The target is methylglyoxal synthase from Clostridioides difficile.

Target sequence: MNIALVAHDQMKNTMVGFCIGYESILKKYGLYATGTTGKRIMDETELNINRLASGPLGGDQQIGSLIVTQEIDLVIFLRDPLTSQAHETDIQALIRLCDVYHVPIATNLASAEIFIKALDRGELSWREVRKSKSQRI

Starting nanobody binder, numbered sequentially along its chain: EVQLVESGGGLVQPGGSLTLSCAASGSIANALILAWYRQAPGKKRELVAGILSTGGRNYMDSVKGRFTISRDNAKNSVYLQMNSLRAEDTAVYYCAALLDTGDSLRYYWGQGTLVTVSS

In silico complex, binder last:
């Protein structure tokens, strides 16, 4: 089970706080993050992060590719709702991919906490069973 | 600046209970996380329990169901209720606050309170 961690610049400190508070859960899973976010998290935790390109260099598109290939099982995307939405179309494209491929996405901290706890309780295990059955041939 | 003061530590028998308190003397309203850490002799300090800014709570696996973290905003305080204590819970317990100071994250730490679980 793999988790993608994405934060706008204004939400990177909040993402780091989330990763500190839930490190005991997050360390059990594969983690992907855009380059700057990944660096910030690893500076403050012992988590191992697969760092993708930064957002401006195509990190969001790399995450989208991993969603299409069923390699991401949960997306946490923290965005500042009060700041200008410079990448609004990129965000909407990622949400659409999550909808199409049935990947849970949290776009705020409260939702992220609910989803990470659900993951820890095994409530996303149906994804592994589905992928196993569809890969029989 | 934030100052954190722990209290409530002591000697307790296995199976007993303690409540740790942490009083803050500065603003923790913007804390990203309020937490209890512990450190046993010869071991690394570890996160026991945390409350995020949303009020969401998380615990290390070995204390789930036995420990409860809470905060009281009116008293600017954080608590750790510890039930069904075991010898392995013996440690110095630290209250901590992680604050966003603008350009960086900063931890504030209490001086610690000793909890000893022994017959």
């Amino acid at each position: 089970m793999n988790i993608a961690l994405v934060a706008h610049d204004q939400m990177k400190n909040t993402m780091v706080g989330f990763c500190i508070g839930y490190e005991s859960i997050l360390k059990k899973y594969g983690l992907y993050a855009t380059g700057t976010t990944g660096k910030r998290i690893m500076d403050e935790t012992e988590l191992n992060i697969n760092r993708l390109a930064s957002g401006p260099l195509g990190g969001d598109q790399q995450i989208g590719s991993l969603i299409v290939t069923q390699e991401i099982d949960l997306v946490i995307f923290l965005r500042d709702p009060l700041t200008s939405q410079a990448h609004e179309t990129d965000i909407q494209a990622l949400i659409r991919l999550c909808d199409v491929y049935h990947v849970p996405i949290a776009t705020n901290l409260a939702s992220a906490e609910i989803f990470i706890k659900a993951l820890d309780r095994g409530e996303l295990s149906w994804r592994e069973v589905r992928k196993s059955k569809s890969q029989r041939i | 600046e934030v100052q954190l003061v722990e209290s409530g530590g002591g000697l307790v028998q296995p199976g007993g209970s303690l409540t740790l308190s942490c009083a803050a003397s500065g603003s923790i309203a913007n804390a990203l996380i309020l937490a209890w850490y512990r450190q046993a002799p010869g071991k690394k300090r570890e996160l026991v329990a945390g409350i995020l800014s949303t009020g969401g709570r998380n615990y290390m696996d070995s204390v789930k169901g036995r420990f409860t973290i809470s905060r009281d905003n009116a008293k600017n305080s954080v608590y750790l209720q510890m039930n069904s204590l075991r010898a392995e819970d013996t440690a110095v317990y630290y209250c901590a606050a992680l604050l966003d100071t603008g350009d960086s994250l900063r931890y504030y730490w209490g001086q610690g309170t000793l909890v000893t679980v022994s017959s």

All structures and binding outcomes here are computed predictions, not measurements.

The first step is D100S in the binder's CDR3, where aspartate rests against target N13 and hydrogen-bonds to it. The modelled interaction is essentially unchanged, so the starting design remains the reference, the best so far, on which each step builds. Serine keeps both contacts, suggesting that they need no charge.

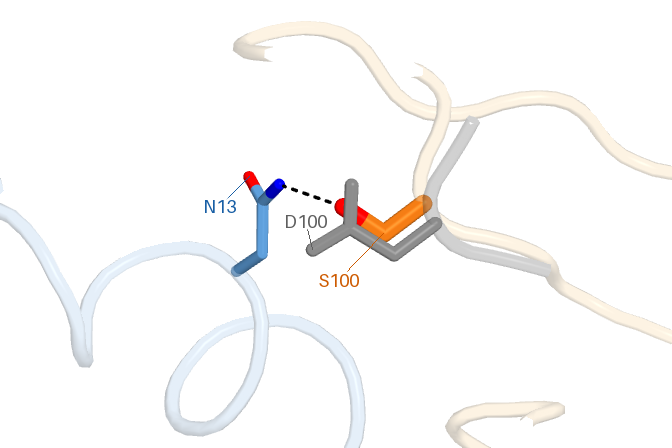
D100S beside target N13, with the old side chain gray, the new one orange and the target blue. Throughout, dashed lines are the polar contacts of just the one model drawn; the text follows the consensus of the predictions, so the two can differ.

In L32I/L98Y/D100S, the CDR1 leucine and the aspartate start against target N13, while the CDR3 leucine grazes target G17 and I20. The modelled interaction gets slightly stronger, and this becomes the reference. Binder I32 makes lighter contact, Y98 settles against target I20, and the CDR3 backbone gains hydrogen bonds to target R40 and N13. The larger ring may help seat the loop, though its effect is not isolated.

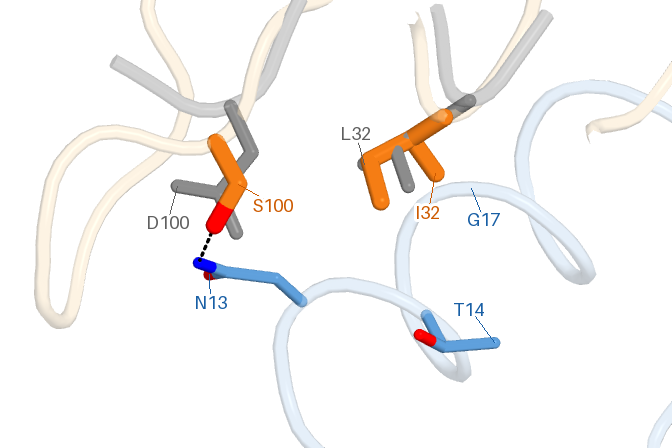
L32I and D100S with target N13, T14 and G17.

Next comes I32L/N58L/T101E. Binder I32 and T101 brush target N13, while N58, in CDR2, hydrogen-bonds to the backbone of target G21 and touches target Y22. The result is a far weaker modelled interaction. Binder L32 packs more closely and E101 stays peripheral; L58 touches the same two residues but cannot supply the hydrogen bond, one possible cost.

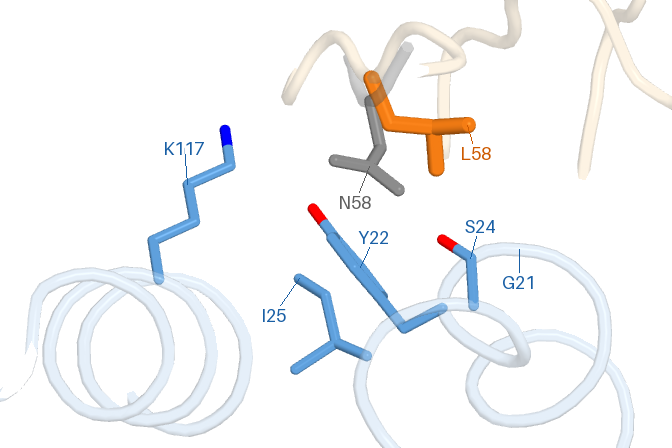
N58L among target G21, Y22, S24, I25 and K117.

I32L/L52F/Y98L changes the lightly engaged isoleucine, a CDR2 leucine lying against target F18, Y22, L109 and E113, and the tyrosine on target I20. The modelled interaction weakens. Binder L32 meets target T14, L98 still reaches target I20, and F52 trades target F18 and L109 for G21. Undoing two earlier replacements may matter as much as adding the ring.

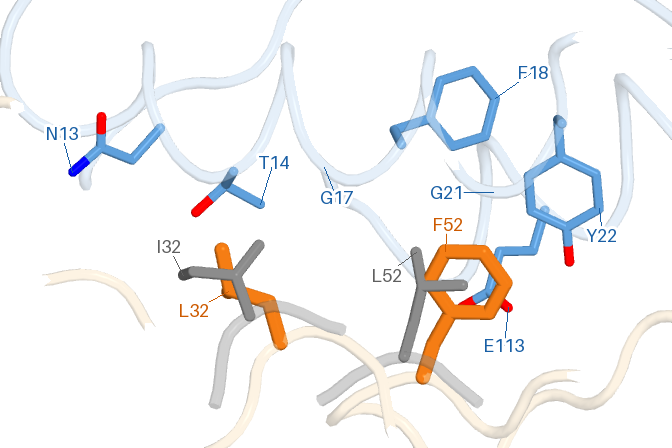
L52F and I32L with target N13, T14, G17, F18, G21, Y22 and E113.

G102S/S104L alters two CDR3 residues whose backbones hydrogen-bond to target N13. The modelled interaction holds steady, and the reference stays. Binder L104 keeps its bond, as a backbone contact can, while S102 loses its own. New CDR1 packing on target G17 and I20 may compensate.

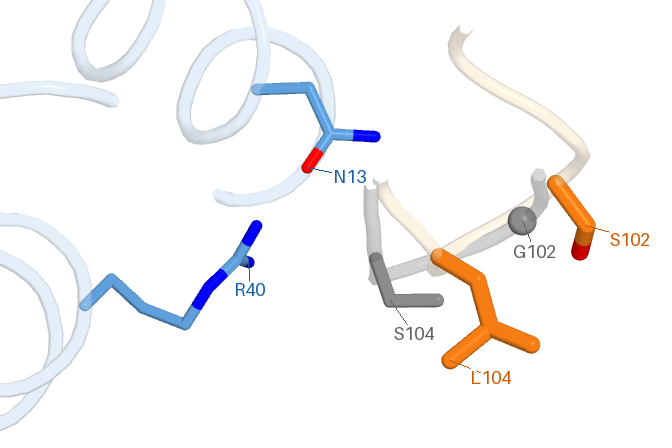
S104L and G102S near target N13 and R40.

T54G/Y98L/S100D replaces a CDR2 threonine that touches target L109 and A110 and hydrogen-bonds to target E113, plus CDR3 residues on target I20 and N13. Together they weaken the modelled interaction. Glycine has no hydroxyl to offer, binder L98 only skims target I20, and D100 keeps its hydrogen bond. CDR3 also loses backbone bonds, so the cost may be shared.

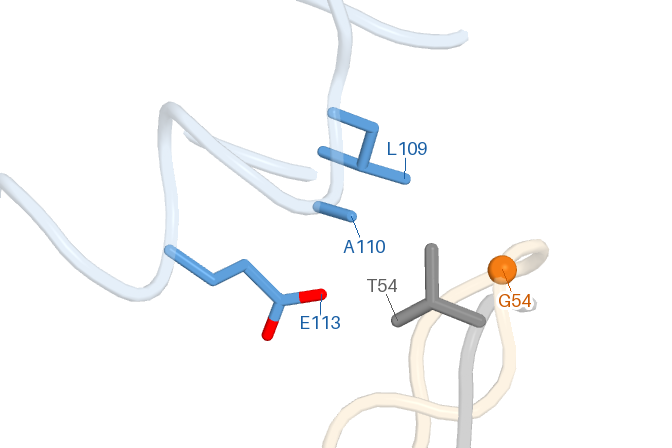
T54G with target L109, A110 and E113.

R57Y changes a CDR2 residue that hydrogen-bonds to target K117 through its backbone. Modelled strength is about the same, and the replacement is not kept. Tyrosine preserves the bond, which evidently does not require arginine.

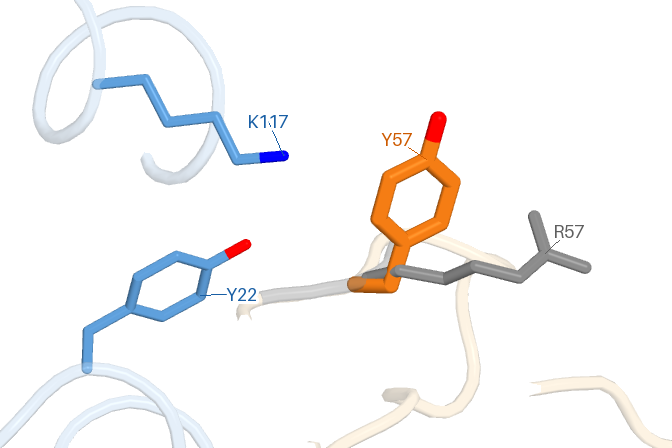
R57Y beside target Y22 and K117.

Before I33V/S104Y/L105S, the CDR1 isoleucine sits loosely by target G17, I20 and G21, the serine's backbone bonds to target N13, and the leucine covers target N13 and V16. The modelled interaction comes out weaker. Binder V33 meets target I20 and S105 bonds to target N13, but positions 100, 102 and 104 lose their bonds. Removing the leucine's nonpolar bulk may unsettle CDR3.

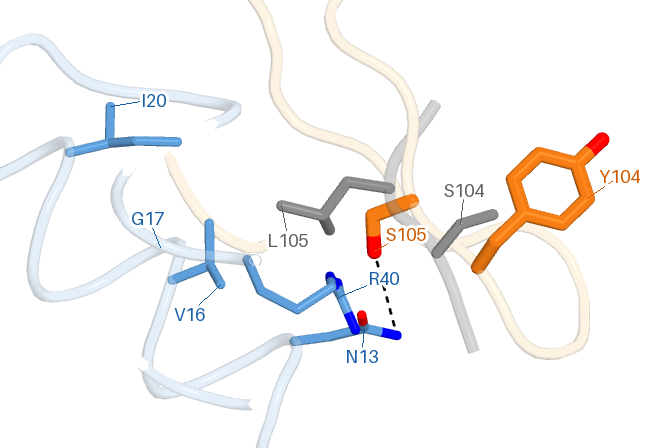
L105S and S104Y with target N13, V16, G17, I20 and R40.

R57I returns to the arginine whose backbone bonds to target K117. The modelled interaction gets weaker. That bond survives and CDR1 even gains packing, so the contacts do not explain the result.

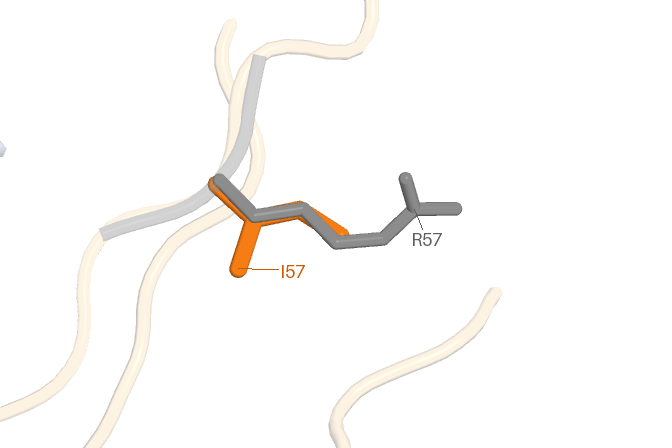
R57I, with no target residue near enough to draw.

S100D replaces the serine that touches and hydrogen-bonds to target N13. This weakens the modelled interaction, although aspartate makes both contacts. A carboxylate is costlier to pull out of water, but the same exchange in reverse is neutral in the starting design, so any penalty seems to depend on its surroundings.

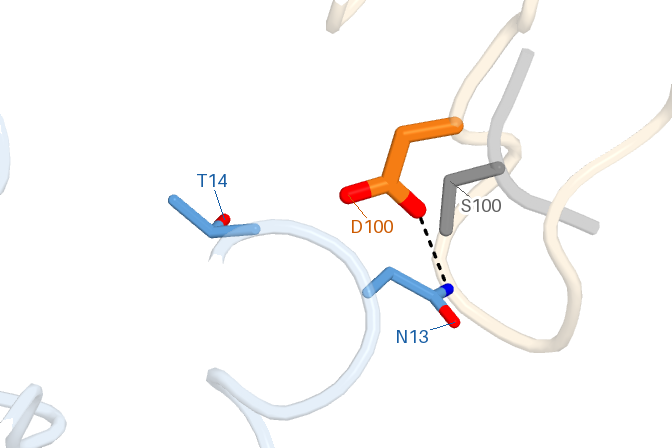
S100D beside target N13 and T14.

L52Y/N58I/L105Y changes the leucine on target F18, Y22, L109 and E113, the asparagine bonded to target G21, and the leucine on target N13 and V16. A weaker modelled interaction follows. Binder Y52 adds hydrogen bonds to the target backbone at G17, F18 and G21, but I58 loses its bond and Y105 leaves target V16. The new polar contacts may not repay those losses.

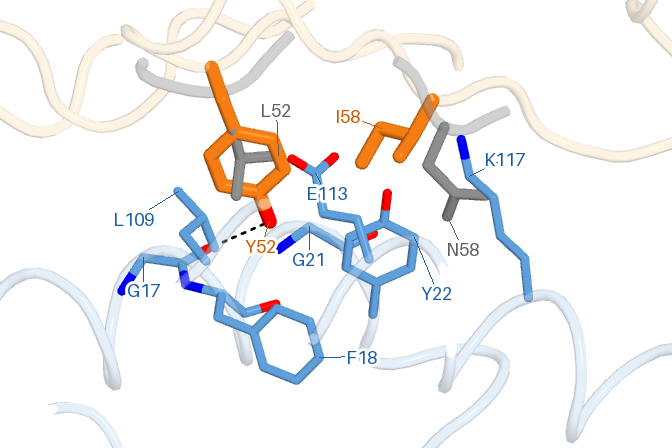
L52Y and N58I with target G17, F18, G21, Y22, L109, E113 and K117.

T54H/R57L/S104E involves residues that hydrogen-bond to target E113, K117 and N13, respectively. The modelled interaction becomes far weaker. Histidine maintains the threonine's contacts, but binder L57 and E104 lose their backbone bonds, and S100 loses its bond too. Disruption in both loops is a plausible cause.

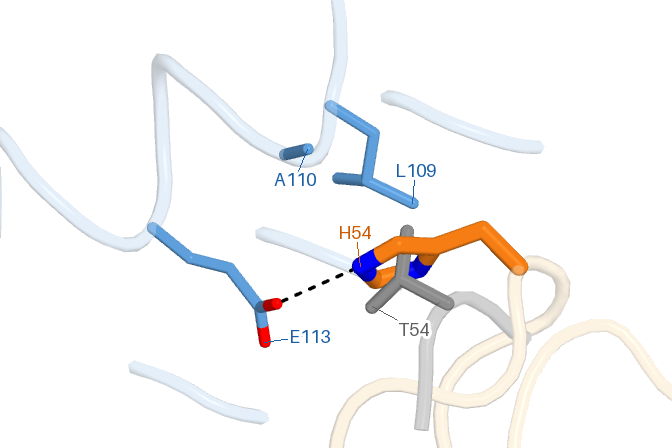
T54H with target L109, A110 and E113.

In D103A/L105T, the aspartate's backbone starts out bonded to target R40, and the leucine lies on target N13 and V16. The modelled interaction loses strength. Alanine finds no lasting partner, while threonine bonds to target N13 but gives up target V16. Both the lost packing and the removal of a negative charge near arginine could contribute.

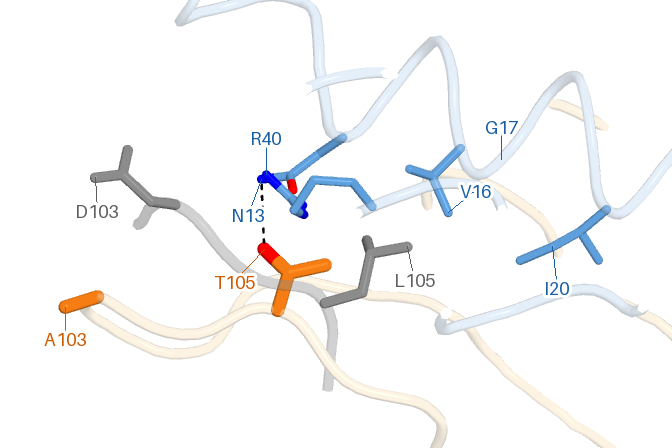
L105T and D103A with target N13, V16, G17, I20 and R40.

S53I/R57T alters a CDR2 serine that grazes target L109 and the arginine bonded to target K117. The modelled interaction gets stronger, making this the reference. Both positions keep their contacts, while binder N58 gains a hydrogen bond to target S24, CDR1 packs more closely, and framework D61 no longer sits near the like-charged target D120. The benefit may be indirect, and neither replacement can take sole credit.

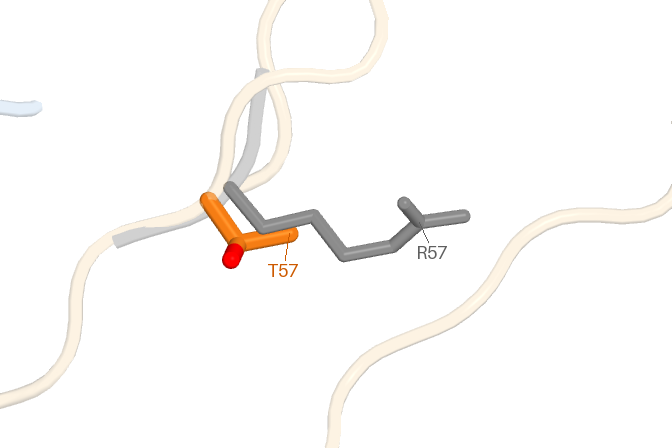
R57T, with no target residue within drawing distance.

T54G/N58F/S100D replaces side chains that hydrogen-bond to target E113, to target G21 and S24, and to target N13. Little changes in the modelled interaction, and the reference stands. Binder G54 disengages, D100 keeps its contacts, and F58 lies against target G21 and Y22 without hydrogen bonds. Aromatic packing, or a new bond from binder Y107 to target E44, may offset the losses.

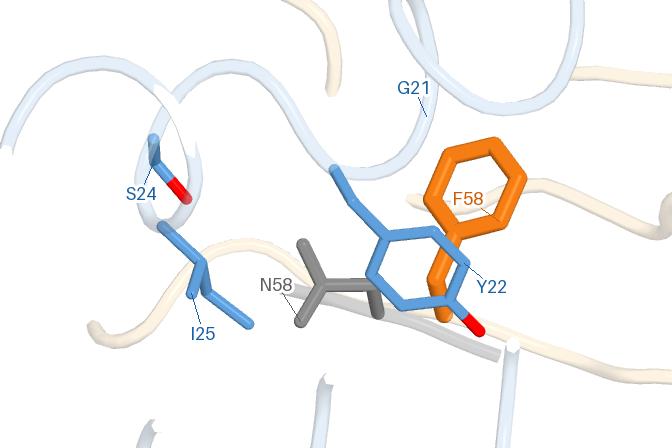
N58F among target G21, Y22, S24 and I25.

I33L reshapes the CDR1 side chain now resting on target I20. The modelled interaction strengthens, and the replacement joins the reference. Leucine reaches target G21 as well as I20. Branching farther from the backbone probably lets it cover the helix surface that glycine leaves open.

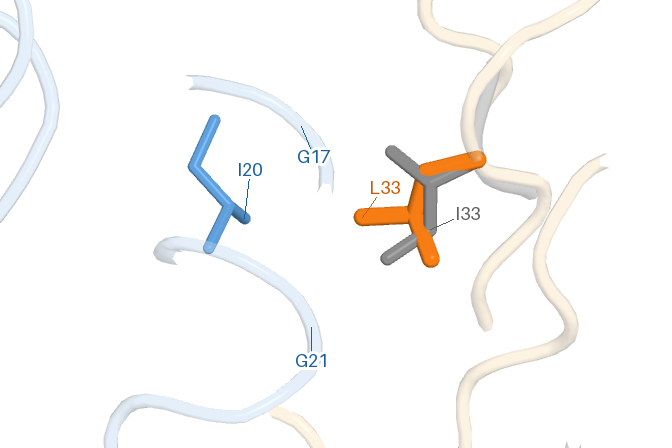
I33L with target G17, I20 and G21.

Y107R changes a CDR3 tyrosine that has no persistent target contact. A slightly stronger modelled interaction carries it into the reference. Arginine only just reaches target E44, suggesting loose charge attraction rather than a firm salt bridge.

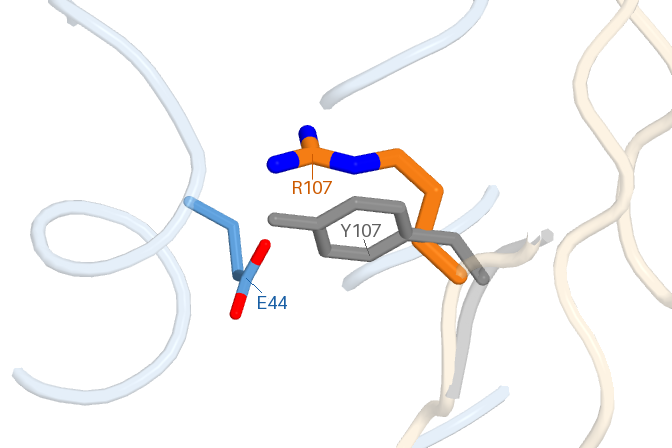
Y107R near target E44.

L52F, on its own, replaces the leucine against target F18, Y22, L109 and E113. The modelled interaction stays level, so leucine remains. Phenylalanine adds target G21, but binder L33 loses that contact and N58 loses its bond to target S24, apparently an even trade.

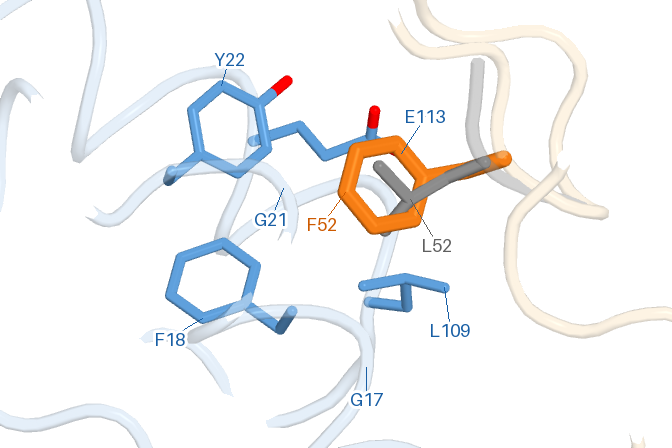
L52F among target G17, F18, G21, Y22, L109 and E113.

The best design overall carries L32I/I33L/S53I/R57T/L98Y/D100S/Y107R. Its interface is confidently predicted, and its modelled interaction is far stronger than the starting design's.

Final sequence: EVQLVESGGGLVQPGGSLTLSCAASGSIANAILLAWYRQAPGKKRELVAGILITGGTNYMDSVKGRFTISRDNAKNSVYLQMNSLRAEDTAVYYCAAYLSTGDSLRRYWGQGTLVTVSS

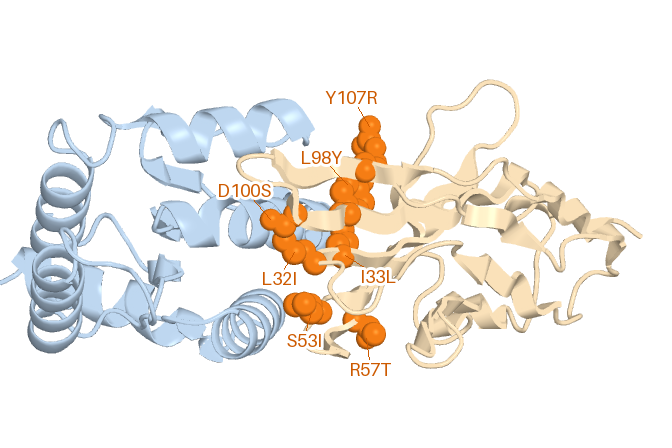
The final complex, with the target pale blue, the binder pale orange and side chains that differ from the start as orange spheres.

The predictions favor a binder that covers the target's helical surface from N13 to Y22 with nonpolar side chains and surrounds them with hydrogen bonds. Leucine at binder position 33 suits target I20 and G21, accompanied by I32 and Y98. In CDR2, position 52 takes leucine or phenylalanine against target F18, Y22 and L109, while T54 bonds to target E113, the T57 backbone to target K117, and N58 to target G21 and S24. In CDR3, the models prefer a small neutral polar residue at 100 by target N13, leucine at 105 over target V16, a backbone able to reach target N13 and R40, and, mildly, arginine at 107 near target E44.

They disfavor isoleucine at binder position 57 and, in at least one setting, aspartate at 100. Leucine or isoleucine at 58 and replacements of L105 also look best avoided, although these appear only alongside other changes.